Side-chain fit in a minibinder against a prophage damage-inducible protein

A single leucine, set in a helix of the prophage damage-inducible protein, draws side chains from the first, second and third helices of the 91-residue starting minibinder. Around it, the target presents helical, strand and loop surfaces that are largely nonpolar, with some charged residues. No binder described here has been made or assayed; all structures and binding effects are predictions.

The target sequence, which may represent one domain of the protein, is: MKVELTIDRTKKLPDGAVPALEKELLKRLNNQYENCSLIIRRAGSDGLSVFGGDKDDKKQIEKDPSGNLGKR

The starting binder is: NEEIEELEEEIEVLEVLQEILKDIMEDLEEALRSSKGKKRSFVRHILKKLNRADIKIFIRIIKDLYPTFKRMYKRLKRKLKRAKQKQKQNQ

The two are predicted to dock like this:
Amino acid sequence: MKVELTIDRTKKLPDGAVPALEKELLKRLNNQYENCSLIIRRAGSDGLSVFGGDKDDKKQIEKDPSGNLGKR
Amino acid sequence: NEEIEELEEEIEVLEVLQEILKDIMEDLEEALRSSKGKKRSFVRHILKKLNRADIKIFIRIIKDLYPTFKRMYKRLKRKLKRAKQKQKQNQ
């Protein structure tokens, strides 16, 4: 699963703050979900997209009975 | 059903991500209000790189994203509802 967060490029953001936030968000997210990725980028508007939810595995899902393929 | 499971996973990840983001912003706000207490490495890093005015701007811009999370959450919930209705009609 991939999450893309976009921040309107017209908003003034301090240099370095976005990369630091991206790293921290991903670190905390991966504590619960092994196969999630996250990027933050600048674009023409604020936005959020969630991609995937295919057969890729997640740590949270592996704790449940069916979890990632063959975890039983 | 695979579509239903995928949507439920996406919704859960989105909720967790928003909670994490809110926690981080709250930590930054608390750090601006008080010099007391231990600060997590992320907060220490931000305080080292940015002055107070820039940190306030950063927090505001990130909080302006909260409605975007709400909108995506509602969209995924509608997709989940439709997927469950299709499954019910096919039974």

Each step makes a mutation in the reference, meaning the best design so far, and compares the variant with it.

Step 1. The D64Q variant is weighed against the reference, and its predicted binding is judged better. In the binder's third helix, Asp64 forms a salt bridge with target Lys11; Gln64 replaces this with a hydrogen bond to the same lysine. A neutral amide may be cheaper to shield from water than a carboxylate, although the contacts alone do not explain the gain. D64Q is carried forward.

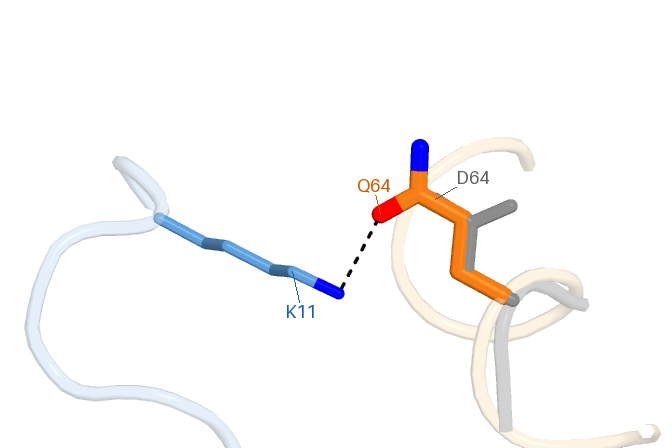
D64Q beside target Lys11, with the old side chain in gray, the new one in orange and target residues in blue. Throughout, dashed lines are the polar contacts of just the one model drawn; the text follows the consensus of the predictions, so the two can differ.

Step 2. The H45W variant's modelled binding parallels that of the reference. His45, in the binder's second helix, only grazes target Ala20, whereas tryptophan lies across Gly16, Ala17 and Ala20. These small residues probably offer too shallow a surface to reward the larger ring. His45 stays.

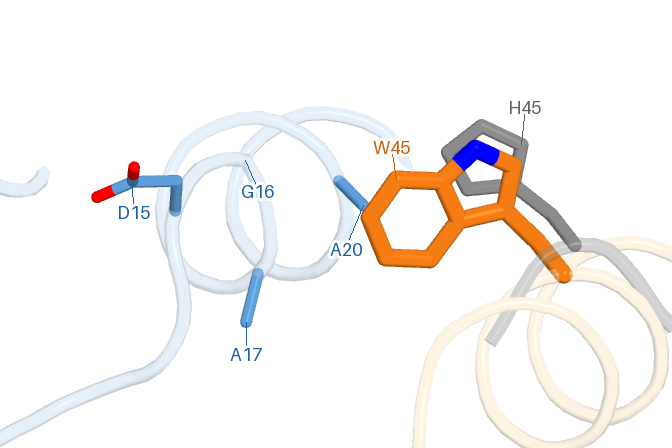
H45W with target Asp15, Gly16, Ala17 and Ala20.

Step 3. With L17V, the binder is expected to bind more tightly. Leu17, in its first helix, rests against target Leu25, while the shorter valine meets Leu48 on a strand. Binder Val13 trades target Tyr33 and Cys36 for Val50, and binder Ile20 and Phe58 regain target Leu29 and Pro14, respectively. The smaller side chain may let the helix settle more closely toward the strands. L17V joins D64Q in the reference.

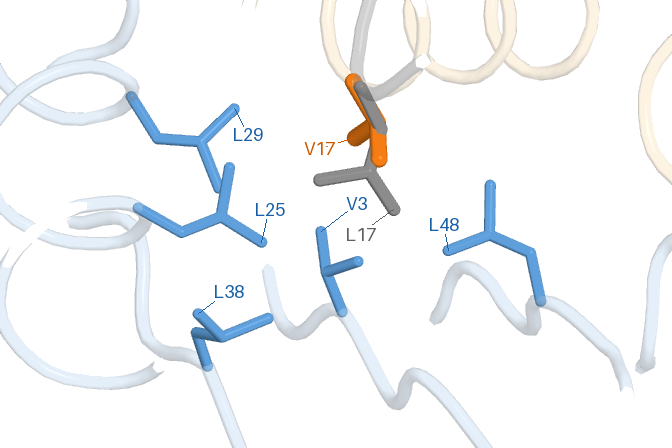
L17V among target Val3, Leu25, Leu29, Leu38 and Leu48.

Step 4. Introducing F42A brings a predicted decline in binding. Phe42, in the binder's second helix, covers target Ala20 and Glu24; alanine gives up both and shows only a backbone hydrogen bond to Arg28. Binder Leu50 also leaves target Pro14, and Gln64 loses its bond to target Lys11. Despite new contacts nearby, removing the ring appears to unseat this side of the binder. Phe42 is retained.

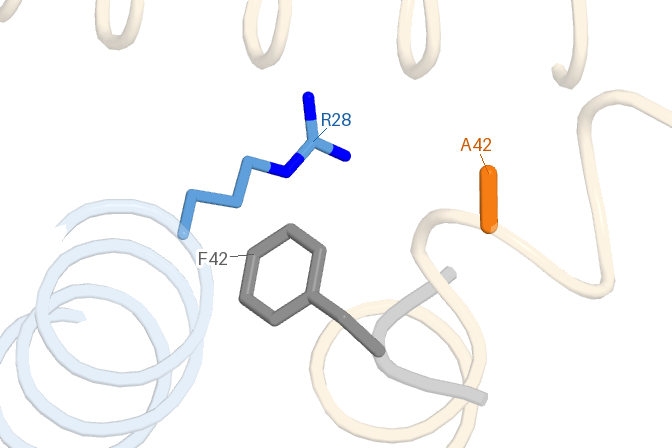
F42A near target Arg28, with the old binder laid onto the new pose.

Step 5. The computed effect of I61F on binding is strongly detrimental. Ile61, in the binder's third helix, lies against target Lys11 and Leu13. Phenylalanine keeps both and reaches Ile7, but binder Phe58 loses target Leu13, and binder Ile24 loses target Leu21 and Arg28. The ring probably needs more room than the site has, displacing its neighbours. The reference is unchanged.

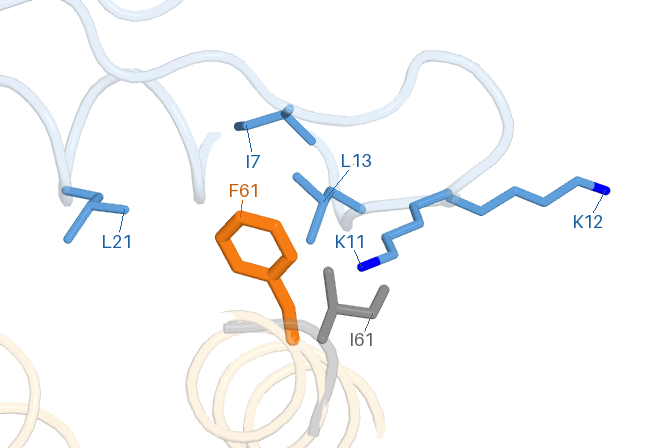
I61F with target Ile7, Lys11, Lys12, Leu13 and Leu21.

Step 6. Set against the reference, I20T is judged worse in predicted binding. Ile20, in the binder's first helix, spans target Leu25, Arg28 and Leu29, and threonine falls short of Leu29. Losing nonpolar bulk while placing a hydroxyl beside a leucine plausibly accounts for the cost, and the mutation is dropped.

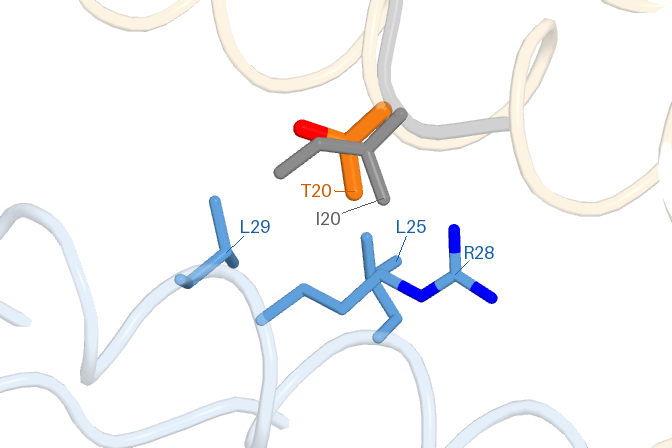
I20T facing target Leu25, Arg28 and Leu29.

Step 7. In the model, the F58Y variant underperforms the reference by a wide margin. Phe58, in the binder's third helix, nestles among target Leu13, Pro14, Ala17 and Leu21. Tyrosine gains a hydrogen bond to the Ala17 backbone but loses Leu13, and binder Glu12 loses its bond to target Tyr33. The new bond seemingly cannot repay the cost of fitting a hydroxyl into this nonpolar hollow. Phe58 stays.

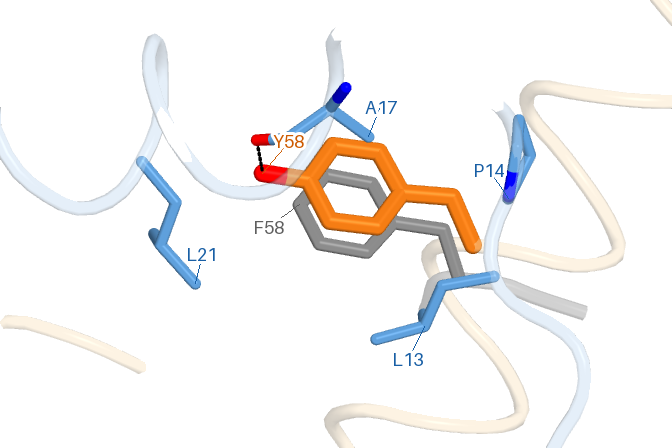
F58Y among target Leu13, Pro14, Ala17 and Leu21.

Step 8. With D27E, the binder is expected to bind about as tightly as before. Either acid at this first-helix position forms a salt bridge with target Arg28, whose long, flexible side chain can presumably accommodate the extra methylene. The reference keeps Asp27.

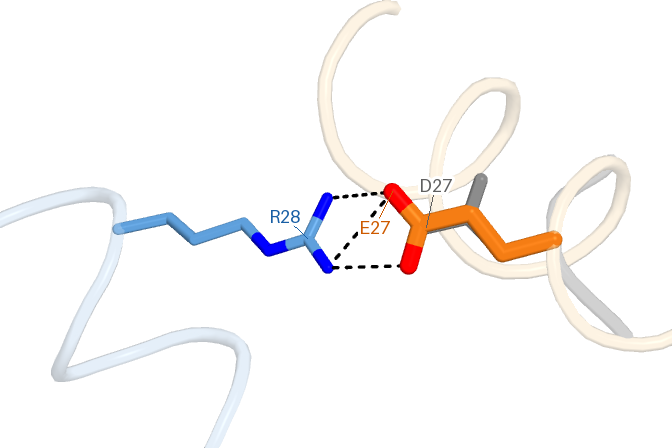
D27E opposite target Arg28.

Step 9. Introducing F69W produces a steep decline in predicted binding. Phe69, in the binder's third helix, sits on target Leu5, whereas tryptophan moves to Leu48. Binder Val17 shifts from that leucine to target Leu29, binder Leu21 parts from target Leu21, and the bond from binder Glu12 to target Tyr33 disappears. The indole seems to crowd out the first helix, and the mutation is set aside.

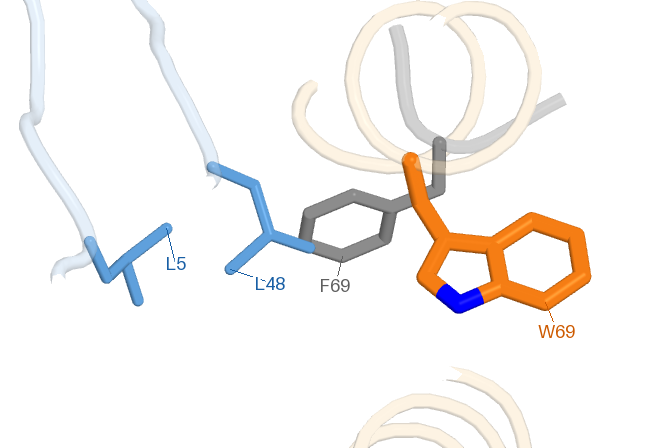
F69W with target Leu5 and Leu48.

Step 10. The modelled effect of I62F is severely detrimental. Ile62, in the binder's third helix, touches target Leu21, and phenylalanine extends to Ile7 and Ile40 as well. Binder Val17, Phe58 and Thr68, however, lose target Leu48, Leu13 and Asp46, respectively. As at position 61, a ring appears to gain its own contacts by disturbing the surrounding fit. Ile62 is retained.

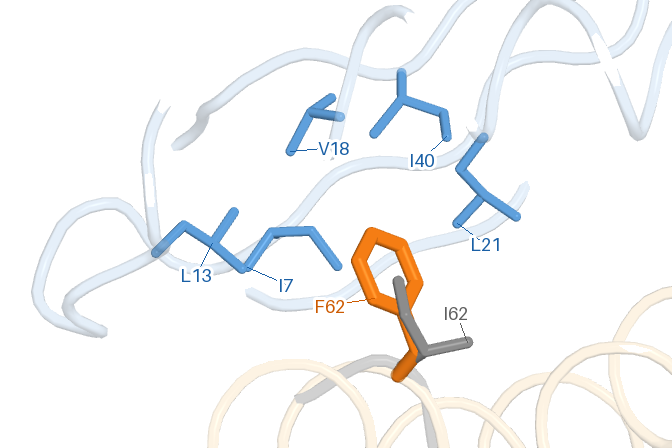
I62F with target Ile7, Leu13, Val18, Leu21 and Ile40, the old binder laid onto the new pose.

Step 11. Compared with the reference, E2D is judged equivalent in predicted binding. Neither acid, at the start of the binder's first helix, holds a lasting contact with the target, so shortening the side chain probably matters little. The reference stands.

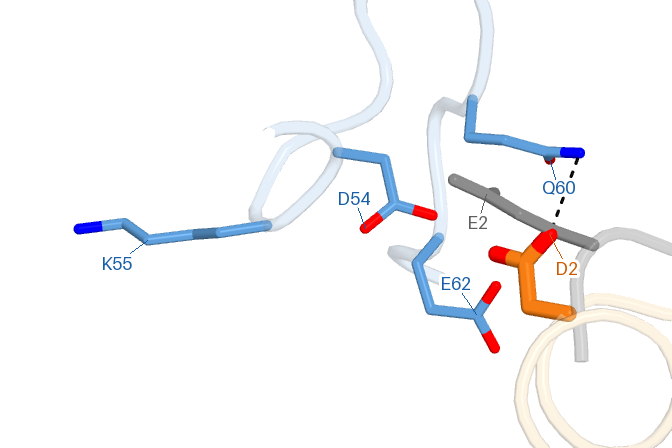
E2D with target Asp54, Lys55, Gln60 and Glu62.

Step 12. The F42V variant's computed binding falls below that of the reference. Valine merely brushes target Glu24 and Arg28, leaving the Ala20 contact of binder Phe42 unreplaced. As with alanine, binder Leu50 and Gln64 lose target Pro14 and Lys11. The shared pattern suggests that a small nonpolar side chain cannot brace the second helix as the ring does. Phe42 remains.

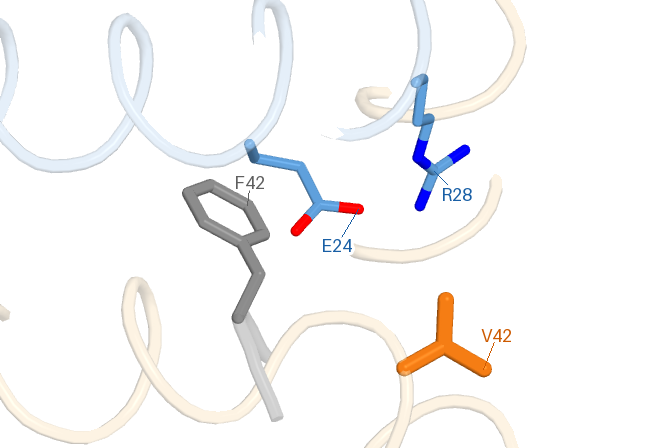
F42V near target Glu24 and Arg28, with the old binder laid onto the new pose.

Step 13. With E2R, binding is expected to be about as tight as in the reference. Arginine, like the binder's original glutamate, finds no stable partner on the target. Tolerance of both shortening and charge reversal suggests that position 2 lies outside the working interface. Glu2 is kept.

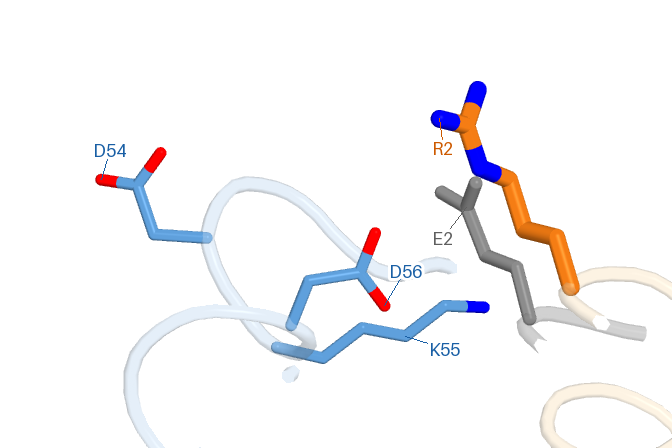
E2R with target Asp54, Lys55 and Asp56.

Step 14. Introducing V13E leads to a decline in modelled binding. Val13, in the binder's first helix, contacts target Met1 and Val50. Glutamate keeps Met1, exchanges Val50 for Tyr33 and brings its charge close to target Asp56, while binder Glu12 and Val17 lose target Tyr33 and Leu48. Repulsion between the acids and a poorer nonpolar match are both likely contributors. Val13 stays.

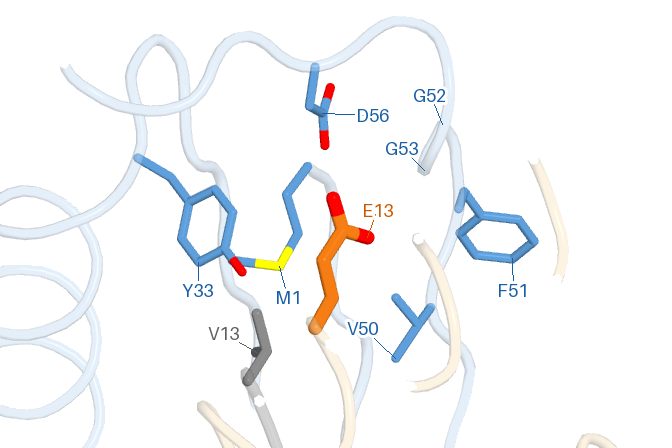
V13E with target Met1, Tyr33, Val50 and Asp56.

Step 15. The predicted effect of E5D is neutral. Glu5, early in the binder's first helix, has no persistent target contact, and aspartate only skims target Lys55. Such a marginal encounter between opposite charges probably adds little, and the mutation is not adopted.

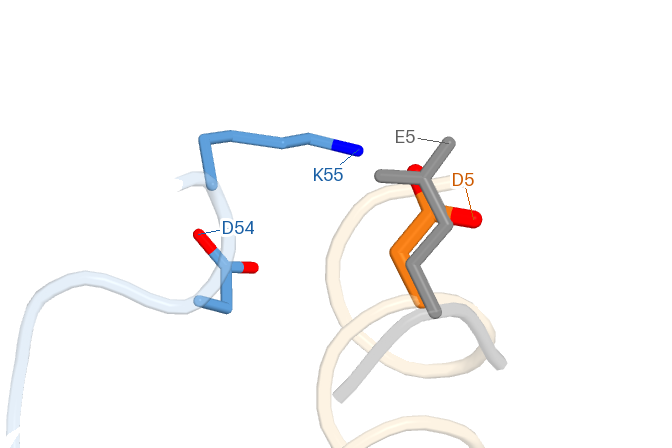
E5D near target Asp54 and Lys55.

Step 16. The L76D variant is assessed against the reference, and its computed binding is judged about the same. Neither side chain at this third-helix position engages the target steadily, which may explain why even a new charge is tolerated. Added contacts from binder Glu9 and Val13 to target Val50 and Val3 bring no evident benefit. Leu76 is retained.

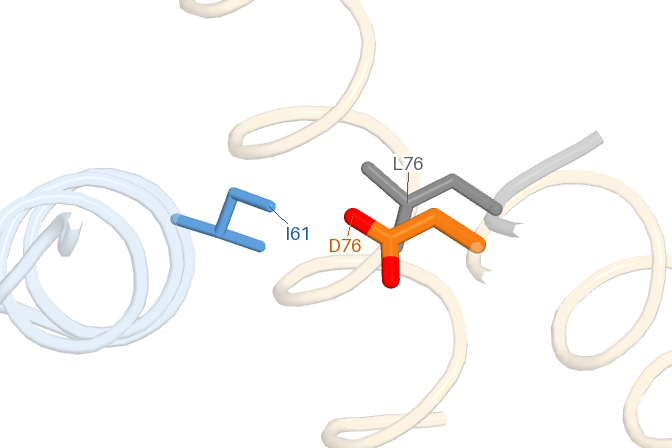
L76D with target Ile61.

Step 17. The I46V variant's predicted binding matches that of the reference. In the binder's second helix, isoleucine and valine alike make only glancing contact with target Ala20, so the deleted carbon apparently contributes little. The reference keeps Ile46.

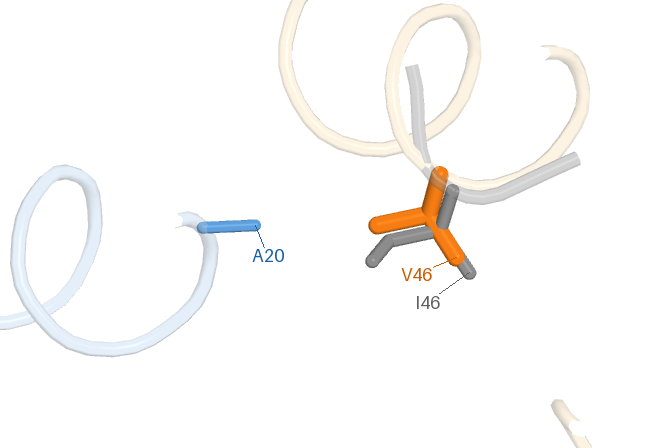
I46V beside target Ala20.

Step 18. With I20L, the binder is expected to bind just as tightly. Leucine preserves the contacts with target Leu25, Arg28 and Leu29, the last of which threonine misses, suggesting that nonpolar reach matters more here than branching. Binder Ile24 gains target Leu25 and binder Glu12 loses its bond to target Tyr33, with no net effect. Ile20 stays.

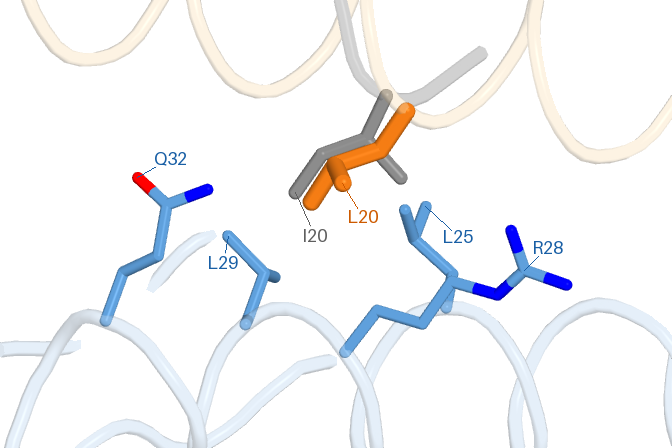
I20L facing target Leu25, Arg28, Leu29 and Gln32.

Step 19. Introducing L65V causes a large decline in predicted binding. Leu65, in the binder's third helix, reaches target Leu5, Ile7 and Asp46, but valine retains only Asp46. The shorter side chain probably leaves a gap over the nonpolar strand, which new contacts along the binder's first helix do not offset. The mutation is discarded.

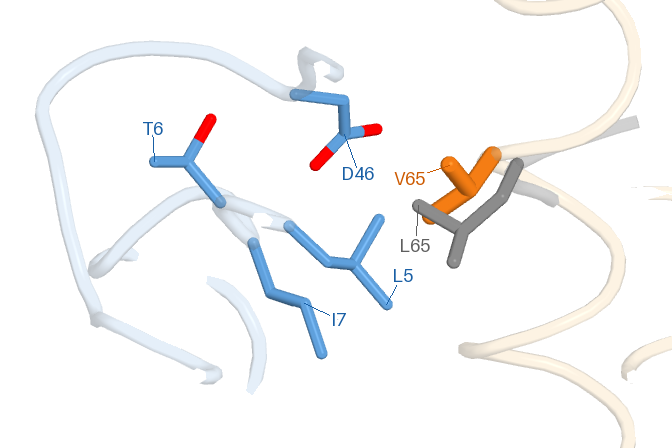
L65V with target Leu5, Thr6, Ile7 and Asp46.

The best design overall is L17V/D64Q, which is predicted to bind far better than the starting binder, through a confidently modelled interface.

Its sequence is: NEEIEELEEEIEVLEVVQEILKDIMEDLEEALRSSKGKKRSFVRHILKKLNRADIKIFIRIIKQLYPTFKRMYKRLKRKLKRAKQKQKQNQ

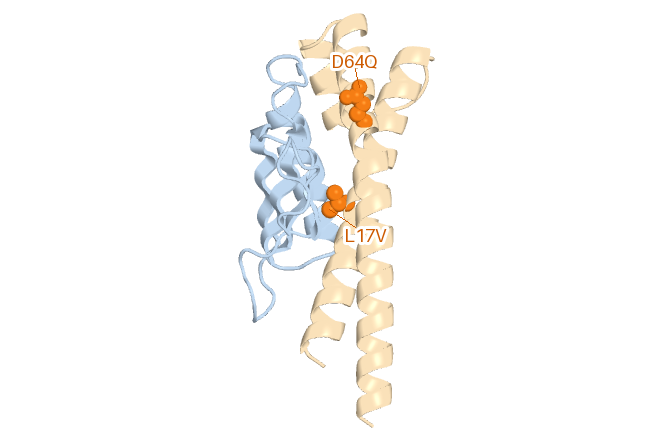
The final complex, with the target in pale blue, the binder in pale orange and the side chains changed by L17V/D64Q as orange spheres.

Against this target, the predictions favor closely sized nonpolar side chains. The binder's third helix appears most demanding: Phe58 suits the hollow at target Leu13, Pro14, Ala17 and Leu21, Ile61 and Ile62 flank it, Leu65 reaches target Leu5 and Ile7, and Phe69 covers Leu5. In the first helix, the models favor valine at 13 and 17, toward the target's strands, and isoleucine or leucine at 20, against its helical leucines. In the second, position 42 does best with phenylalanine over target Ala20 and Glu24. Among polar contacts, glutamine at 64 is preferred to aspartate opposite target Lys11, and either acid at 27 serves for target Arg28.

Binder positions 2, 5, 45, 46 and 76 tolerate the mutations tried. The predictions argue against greater bulk at 61, 62 and 69, smaller side chains at 42 and 65, hydroxyls at 20 and 58, and an acid at 13, even when the new residue makes contacts of its own.